# Minibinder variants against a Deinococcus sensory transduction regulator

The target is a sensory transduction regulator from Deinococcus.

Target sequence: MTESAEHAPTALVPTRYATEVLEFLAEEGFRPSLDDEGDVVFKYEGGWYFLVTSKEDATYFALYHLRFWSLDDAAERLRAHEAAALAHMNIRVGRITVLDDNVSASVDAYLPDDQAWRSLLMRNLSGLQALVRAFRDSMHAQLEN

Starting binder sequence: MVDELVNRMNKADDTSDENTLLVIAEVGREKGLSDEQIREIQEIFDTANSVDDFAAEVRKLLA

In silico complex, binder last:
């Protein structure tokens, strides 16, 4: 008698969207995988990212870089809000979200068809990276002052 | 201890995988971890799917 599934999360059957993203990212040289929610996860330059693929809707693009900065207190949170505002002024895409104890980043958009994500994924990843770098640079500069 | 490691990893100027492995080693040595424990944490970094997954696995390792 095999053990029940409760002791091991089973791999979800991926959506067609997830399957296509896994193949695309593997061809680009990444090591993507499927998480427990059915989203495609991958690591890039010290960070973890995921694309929302658990819904079969390739016309909704949502790329996340969660919890990339820990917030220790209210003063740091205030500095993070300022850094986010500066990053938004300088980078054309993406959003920094400052939460109570962490900072996250995302790019989301409705797409014109179910193939457009292919032309946008790498460009939006690059944009999100630029946004996060701008945020990080601003935080480091504020600590120096 | 795991919170401090993640904070140091997140706030490093250089966030490349190569530098992140060095940060893990630096923090691990500061906290008295063995070379084997450091290597195991670096392996967790390589395979984890999220920062939360990384932190949980490291807590389990060091428990």
């Amino acid at each position: 008698m095999t053990e029940s599934a409760e002791h091991a999360p089973t791999a979800l059957v991926p959506t067609r969207y997830a399957t296509e993203v896994l193949e695309f990212l593997a061809e680009e040289g990444f090591r993507p995988s499927l998480d427990d929610e059915g989203d495609v996860v991958f690591k890039y330059e010290g960070g973890w990212y995921f694309l929302v693929t658990s819904k079969e809707d390739a016309t909704y693009f949502a790329l996340y870089h969660l919890r990339f900065w820990s917030l220790d207190d209210a003063a740091e949170r205030l500095r993070a809000h300022e850094a986010a505002a500066l990053a938004h002024m300088n980078i054309r895409v993406g959003r920094i979200t400052v939460l109570d104890d962490n900072v996250s980043a995302s790019v989301d958009a409705y797409l014109p068809d179910d193939q457009a994500w292919r032309s946008l994924l790498m460009r939006n990843l690059s944009g999100l990276q630029a946004l996060v770098r701008a945020f990080r640079d601003s935080m480091h500069a504020q600590l120096e002052n | 201890m795991v919170d401090e490691l993640v904070n140091r990893m997140n706030k490093a100027d250089d966030t490349s995988d190569e530098n992140t492995l060095l940060v893990i080693a630096e923090v691990g040595r500061e906290k008295g971890l063995s070379d084997e424990q450091i290597r195991e944490i670096q392996e967790i970094f390589d395979t984890a799917n999220s920062v939360d997954d990384f932190a949980a696995e490291v807590r389990k390792l060091l428990a």

Every structure and binding effect described here is a computed prediction, and none has been measured.

## The binder's loops and first helix

What does A12I/A48K/S50D/F54A do to the starting binder? Predicted affinity is lower, so the start remains the current lead. Binder A48 and F54 originally rest against target W48, and the backbone of binder A12 hydrogen-bonds to target R136. The variant cannot be placed reliably on the target, and no single edit can be blamed.

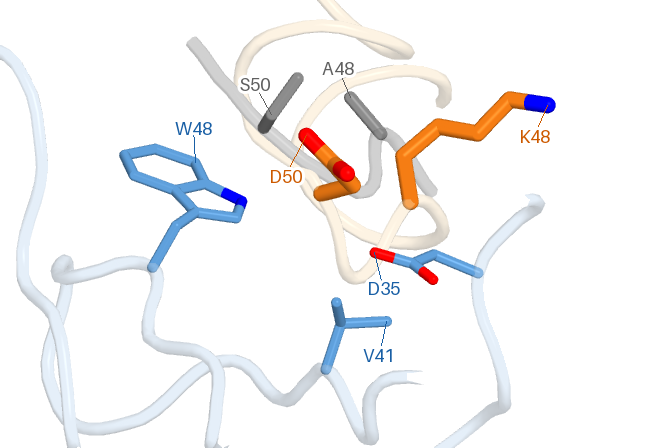
A48K and S50D near target D35, V41 and W48, with old side chains gray, new ones orange and target residues blue. Dashes in these pictures mark polar contacts in a single prediction; the text goes by what most predictions agree on, which may be fewer bonds.

How does K11Y, in the first helix, fare? It gives a poorer predicted binder, with an uncertain binding position. Binder K11 lies against target W69, forms salt bridges with D72 and E76, and hydrogen-bonds to the S70 backbone. Tyrosine has no positive charge to offer those acidic residues, which may be part of the cost.

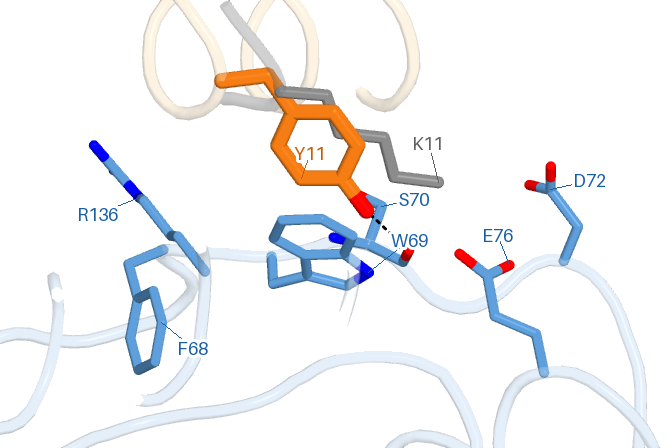
K11Y beside target F68, W69, S70, D72, E76 and R136.

What follows from S16R/F45N/D52G/F54K? Computed binding goes down sharply, and no dependable complex emerges. The edits remove the binder's F45 and F54 rings from target W48, along with the salt bridge from binder D52 to target R67. These losses plausibly matter, though they cannot be separated from the change at binder S16, which only grazes the target.

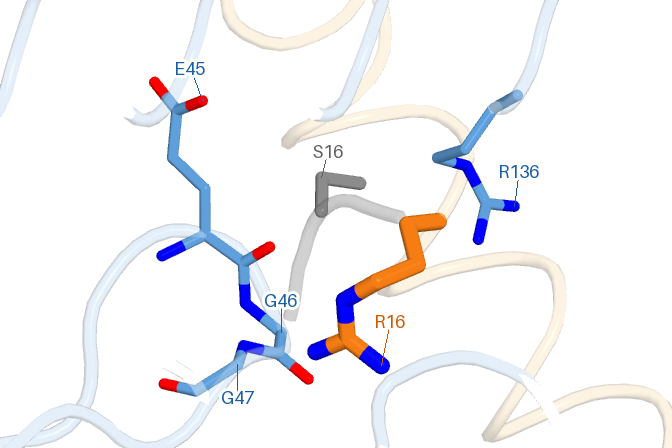
S16R, with the variant laid onto the earlier design's pose, near target E45, G46, G47 and R136.

What happens with N7S, in the first helix? Predicted affinity is higher, and this variant becomes the current lead. Binder N7 presses against target S70, whereas the smaller serine only brushes S70 and D72. Binder N10 switches its hydrogen bond from the backbone of target R67 to that of S70, perhaps using the freed space. The gain comes despite a lost salt bridge between binder D46 and target K43.

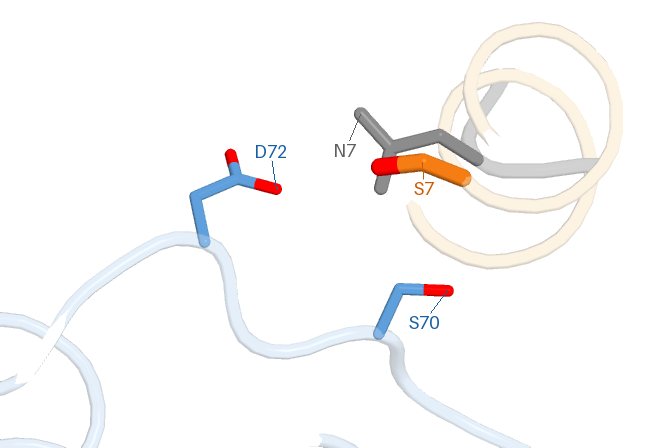
N7S next to target S70 and D72.

How does K11R, which keeps the positive charge, compare? It is a much poorer predicted binder, with no trustworthy placement. Charge alone therefore seems insufficient beside target D72 and E76. Taken with K11Y, this suggests that lysine's slender chain and compact charged tip fit along target W69 and S70 in a way that broader groups cannot.

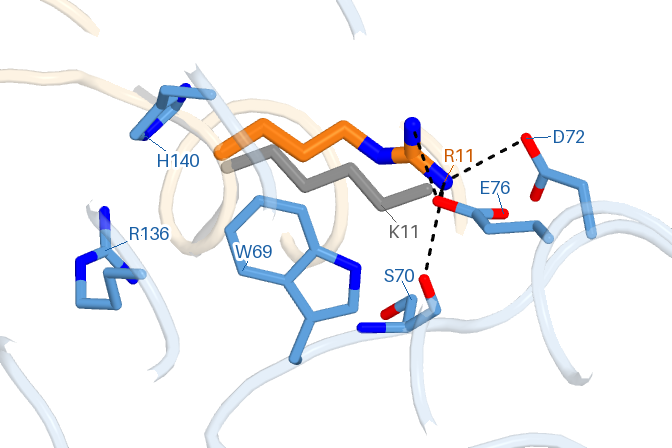
K11R among target W69, S70, D72, E76, R136 and H140.

What is the effect of A12S/D17T/A48L/N49M? Predicted affinity is far lower, and the variant's contacts are uncertain. Methionine cannot readily replace the hydrogen bond from binder N49 to target S33, and leucine may crowd target W48 where binder A48 sits. Neither possibility is isolated here.

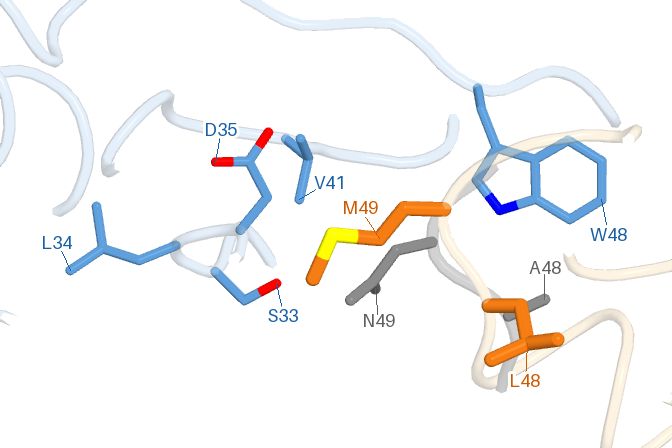
N49M and A48L near target S33, L34, D35, V41 and W48.

What does lengthening a binder amide through N10Q do? Computed binding goes up, and the edit joins N7S in the current lead. Like asparagine, glutamine lies against target F68 and W69. It gives up the hydrogen bond to the target S70 side chain but reaches the backbones of both R67 and S70, a span that may explain the gain in this setting.

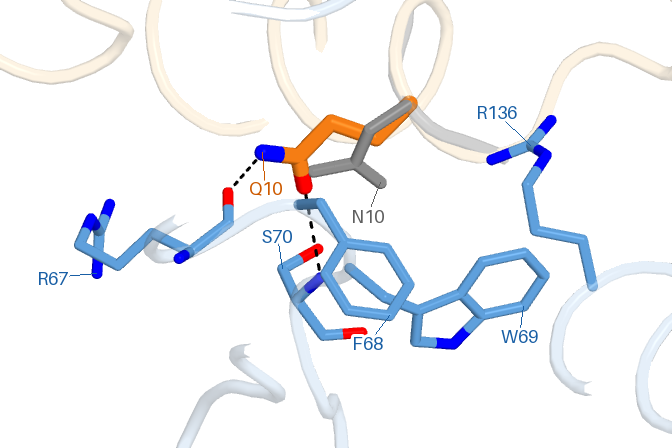
N10Q beside target R67, F68, W69, S70 and R136.

## Around target W48 and the flanking patches

Where does K11Q/F45A/N49D/V51A leave the design? Computed binding falls steeply, and the binder shifts on the target. Its Q11 lacks the salt bridges to target D72 and E76. Binder A45 keeps a backbone hydrogen bond to target K43 but loses the ring's packing against K43 and W48, while binder A51 no longer reaches target R67. Binder D49 also leaves target V41, so the cost may be spread widely.

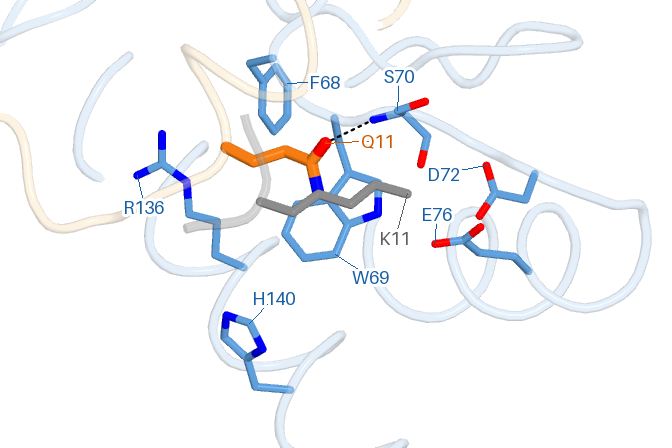
K11Q among target F68, W69, S70, D72, E76, R136 and H140.

What does A48K do by itself? Predicted affinity is lower. This binder loop position keeps its backbone hydrogen bond to target W48 but no longer nestles against the tryptophan. New contacts from binder N49 to target R31 and F42 do not compensate. A small methyl group appears to suit this spot better than a long side chain.

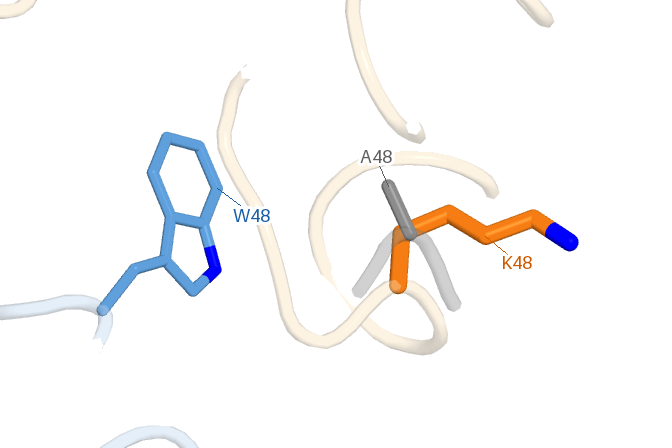
A48K next to target W48.

How does Q10N/D13E/T15V/N49Q perform? It is a better predicted binder and becomes the current lead, retaining N7S. Binder Q49 keeps the hydrogen bond to target S33 and the contact with V41, while also reaching D35 and bonding to the L34 backbone. Binder E13 now leans on target H140, despite the like charge of nearby E144. Binder V15 stays peripheral, and N10 resumes its earlier bonds. The longer side chains may help, but the credit belongs to the set.

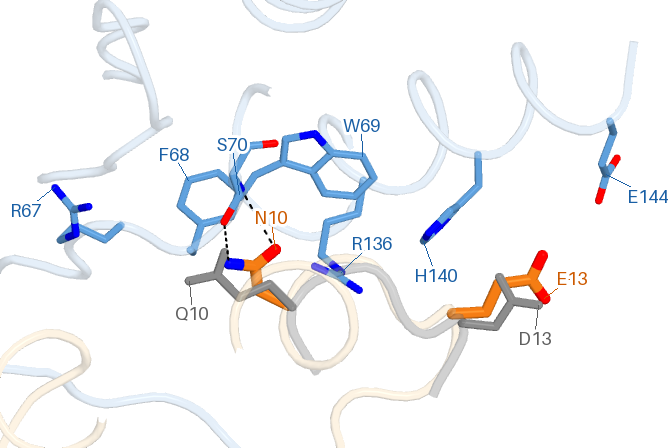
Q10N and D13E near target R67, F68, W69, S70, R136, H140 and E144.

What does N10Q do in this new background? Predicted affinity is essentially unchanged, so the current lead keeps N10. Glutamine again trades a bond to the target S70 side chain for one to the R67 backbone. Its earlier advantage seems to depend on context, and the previous trial's gain probably lies among the other three edits.

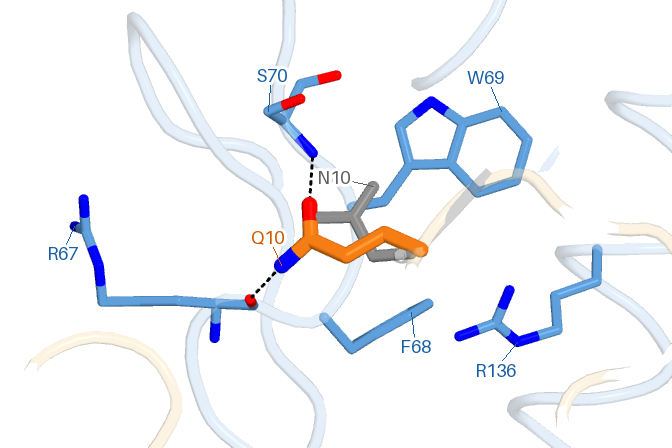
N10Q with target R67, F68, W69, S70 and R136.

What comes of S7N/S16T/Q49M/D52E? The result is a far poorer predicted binder. Binder M49 still touches target D35 and V41 but loses the hydrogen bonds to S33 and L34, and binder N10 loses its bond to the target S70 backbone. Binder E52 preserves the salt bridge to target R67. The missing hydrogen bonds are a plausible cause, though the edits are not separated.

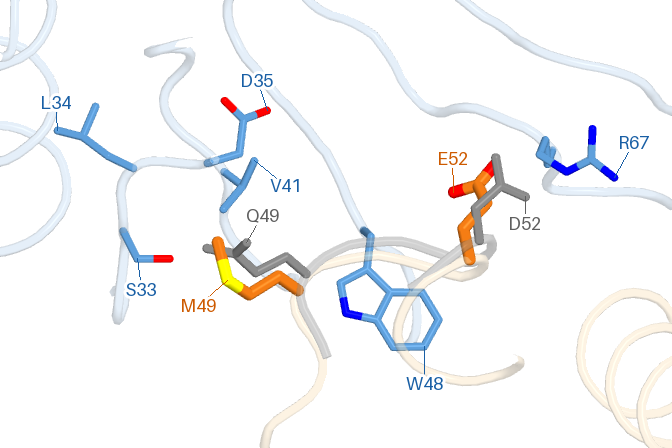
Q49M and D52E near target S33, L34, D35, V41, W48 and R67.

## The surfaces at target R136 and K43

How does the loop after the binder's first helix respond to A12H? Computed binding goes down a long way. The backbone of binder A12 hydrogen-bonds to target R136, whereas histidine loses that bond and merely skims R136 and H140. Alanine may favor the loop shape that presents the backbone, so a side chain can matter without making the contact itself.

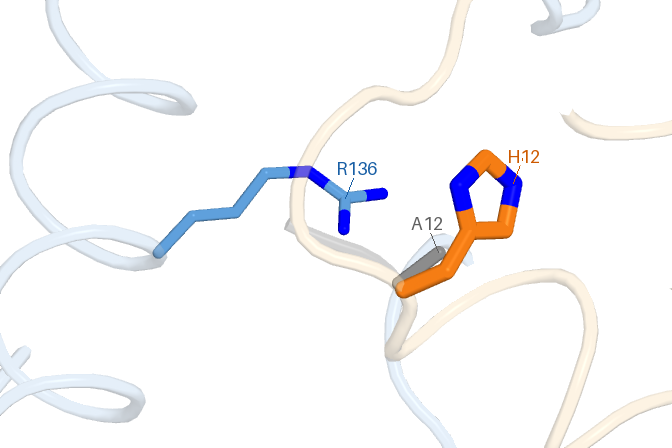
A12H beside target R136.

What changes with F45Y, in the binder's third helix? Computed binding holds about level, and the current lead keeps F45. Tyrosine lies against target K43 and W48 as phenylalanine does, with the same backbone hydrogen bond to K43. The ring appears to do the work, and the hydroxyl adds no evident contact.

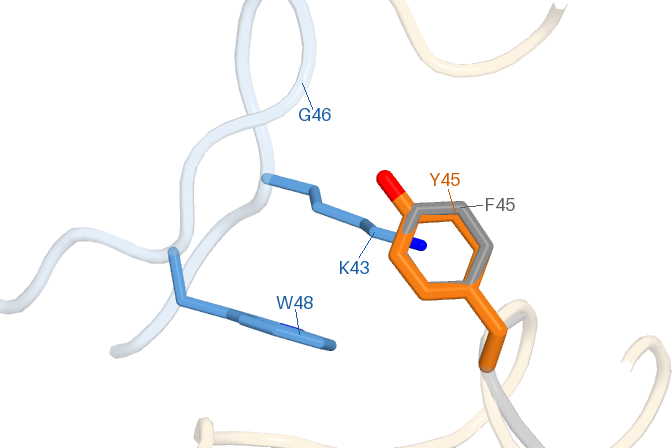
F45Y beside target K43, G46 and W48.

What about S7T/A12G/F45E/D52E? Predicted affinity is much lower, and the complex cannot be modelled with confidence. Glutamate replaces the binder ring that covers target K43 and W48, while glycine may loosen the loop facing target R136. Either could hurt, but the other edits may contribute too.

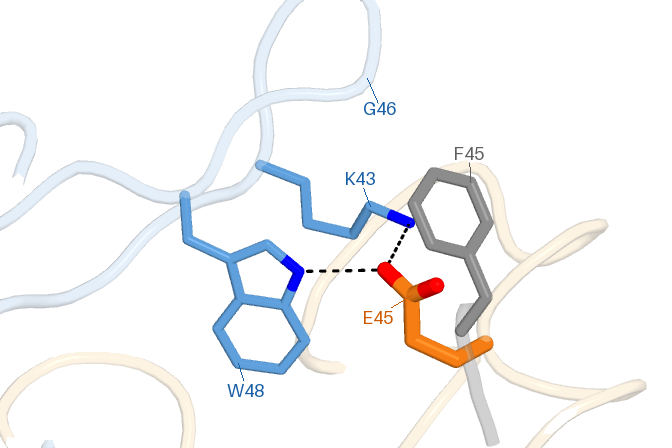
F45E near target K43, G46 and W48.

How does N10Q/V15L/F45Y/V51L compare with the current lead? It is a poorer predicted binder. Binder L15 gains contact with target R136, and L51 still meets target W48 and R67. However, binder A48 stops packing against target W48, and binder Q49 loses its bond to target L34. Since N10Q and F45Y are each neutral in this background, suspicion falls on the bulkier leucines or on the combination.

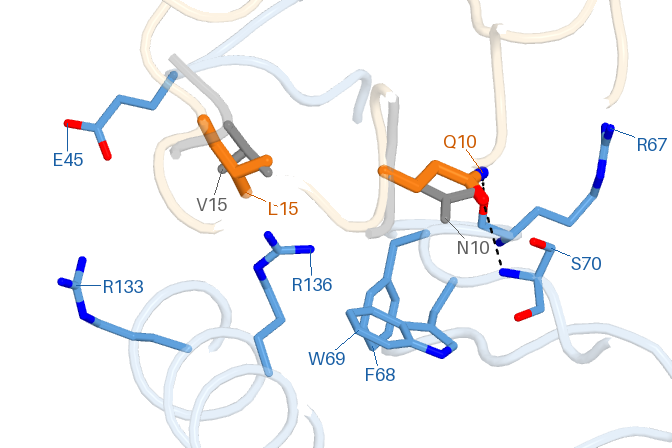
N10Q and V15L among target E45, R67, F68, W69, S70, R133 and R136.

What does V15K do in the binder's loop? Computed binding drops heavily. Valine makes only glancing contact with target G46 and R136, whereas lysine lies against R136 and brings positive charges together. Repulsion is a likely explanation. Binder N10 also shifts its hydrogen bond from the target S70 backbone to that of R67.

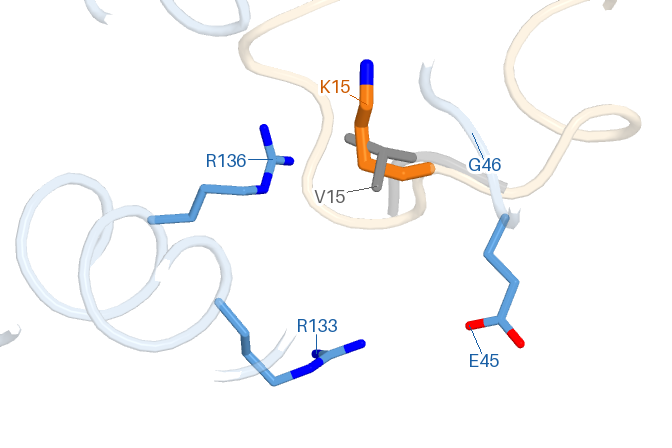
V15K near target E45, G46, R133 and R136.

What results from A12Y/D17Q/S50L/D52Q? Predicted affinity is far lower, with no reliable binding arrangement. Tyrosine replaces the binder's alanine beside target R136, and neutral Q52 cannot form a salt bridge with target R67. Binder D17 and S50 have little contact beforehand, but their edits cannot be ruled out.

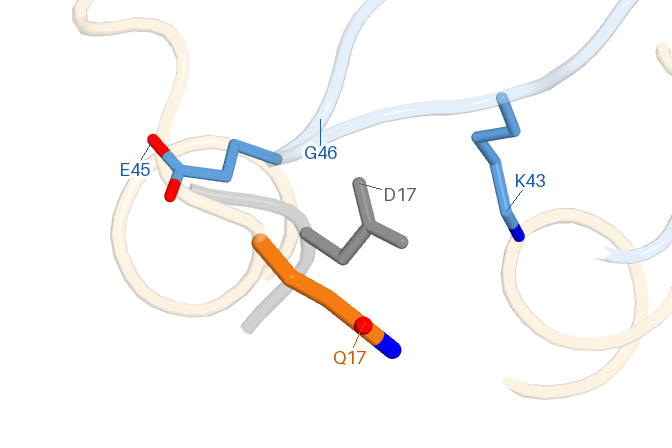
D17Q beside target K43, E45 and G46.

## The interface as a whole

The best design in the series carries N7S/D13E/T15V/N49Q. It is a far better predicted binder than the start, and its interface is modelled with confidence.

Its sequence: MVDELVSRMNKAEDVSDENTLLVIAEVGREKGLSDEQIREIQEIFDTAQSVDDFAAEVRKLLA

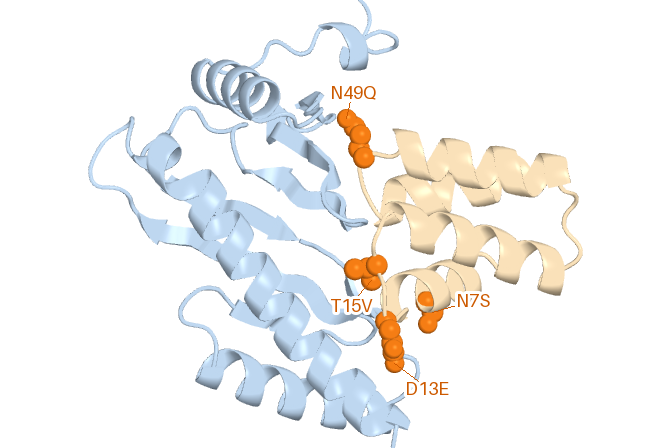
The whole final complex, with the target pale blue, the binder pale orange and side chains that differ from the start as orange spheres.

The predictions favor a binder that holds two patches. At target F68, W69 and S70, they favor an amide, asparagine or glutamine, at binder position 10, with a small serine nearby at 7. Lysine at 11 reaches target D72 and E76, and alanine at 12 offers its backbone to target R136.

Around target W48, they favor an aromatic ring at binder position 45 and alanine at 48. Binder V51 and F54 complete that packing, D52 pairs with target R67, and Q49 hydrogen-bonds to target S33 and L34. Support for those four, as for binder E13 and V15, comes only from contacts and combined edits.

The predictions argue against replacing binder K11, even with arginine, adding bulk at 12 or 48, putting a positive charge at 15 beside target R136, or stripping the aromatic cover from target W48.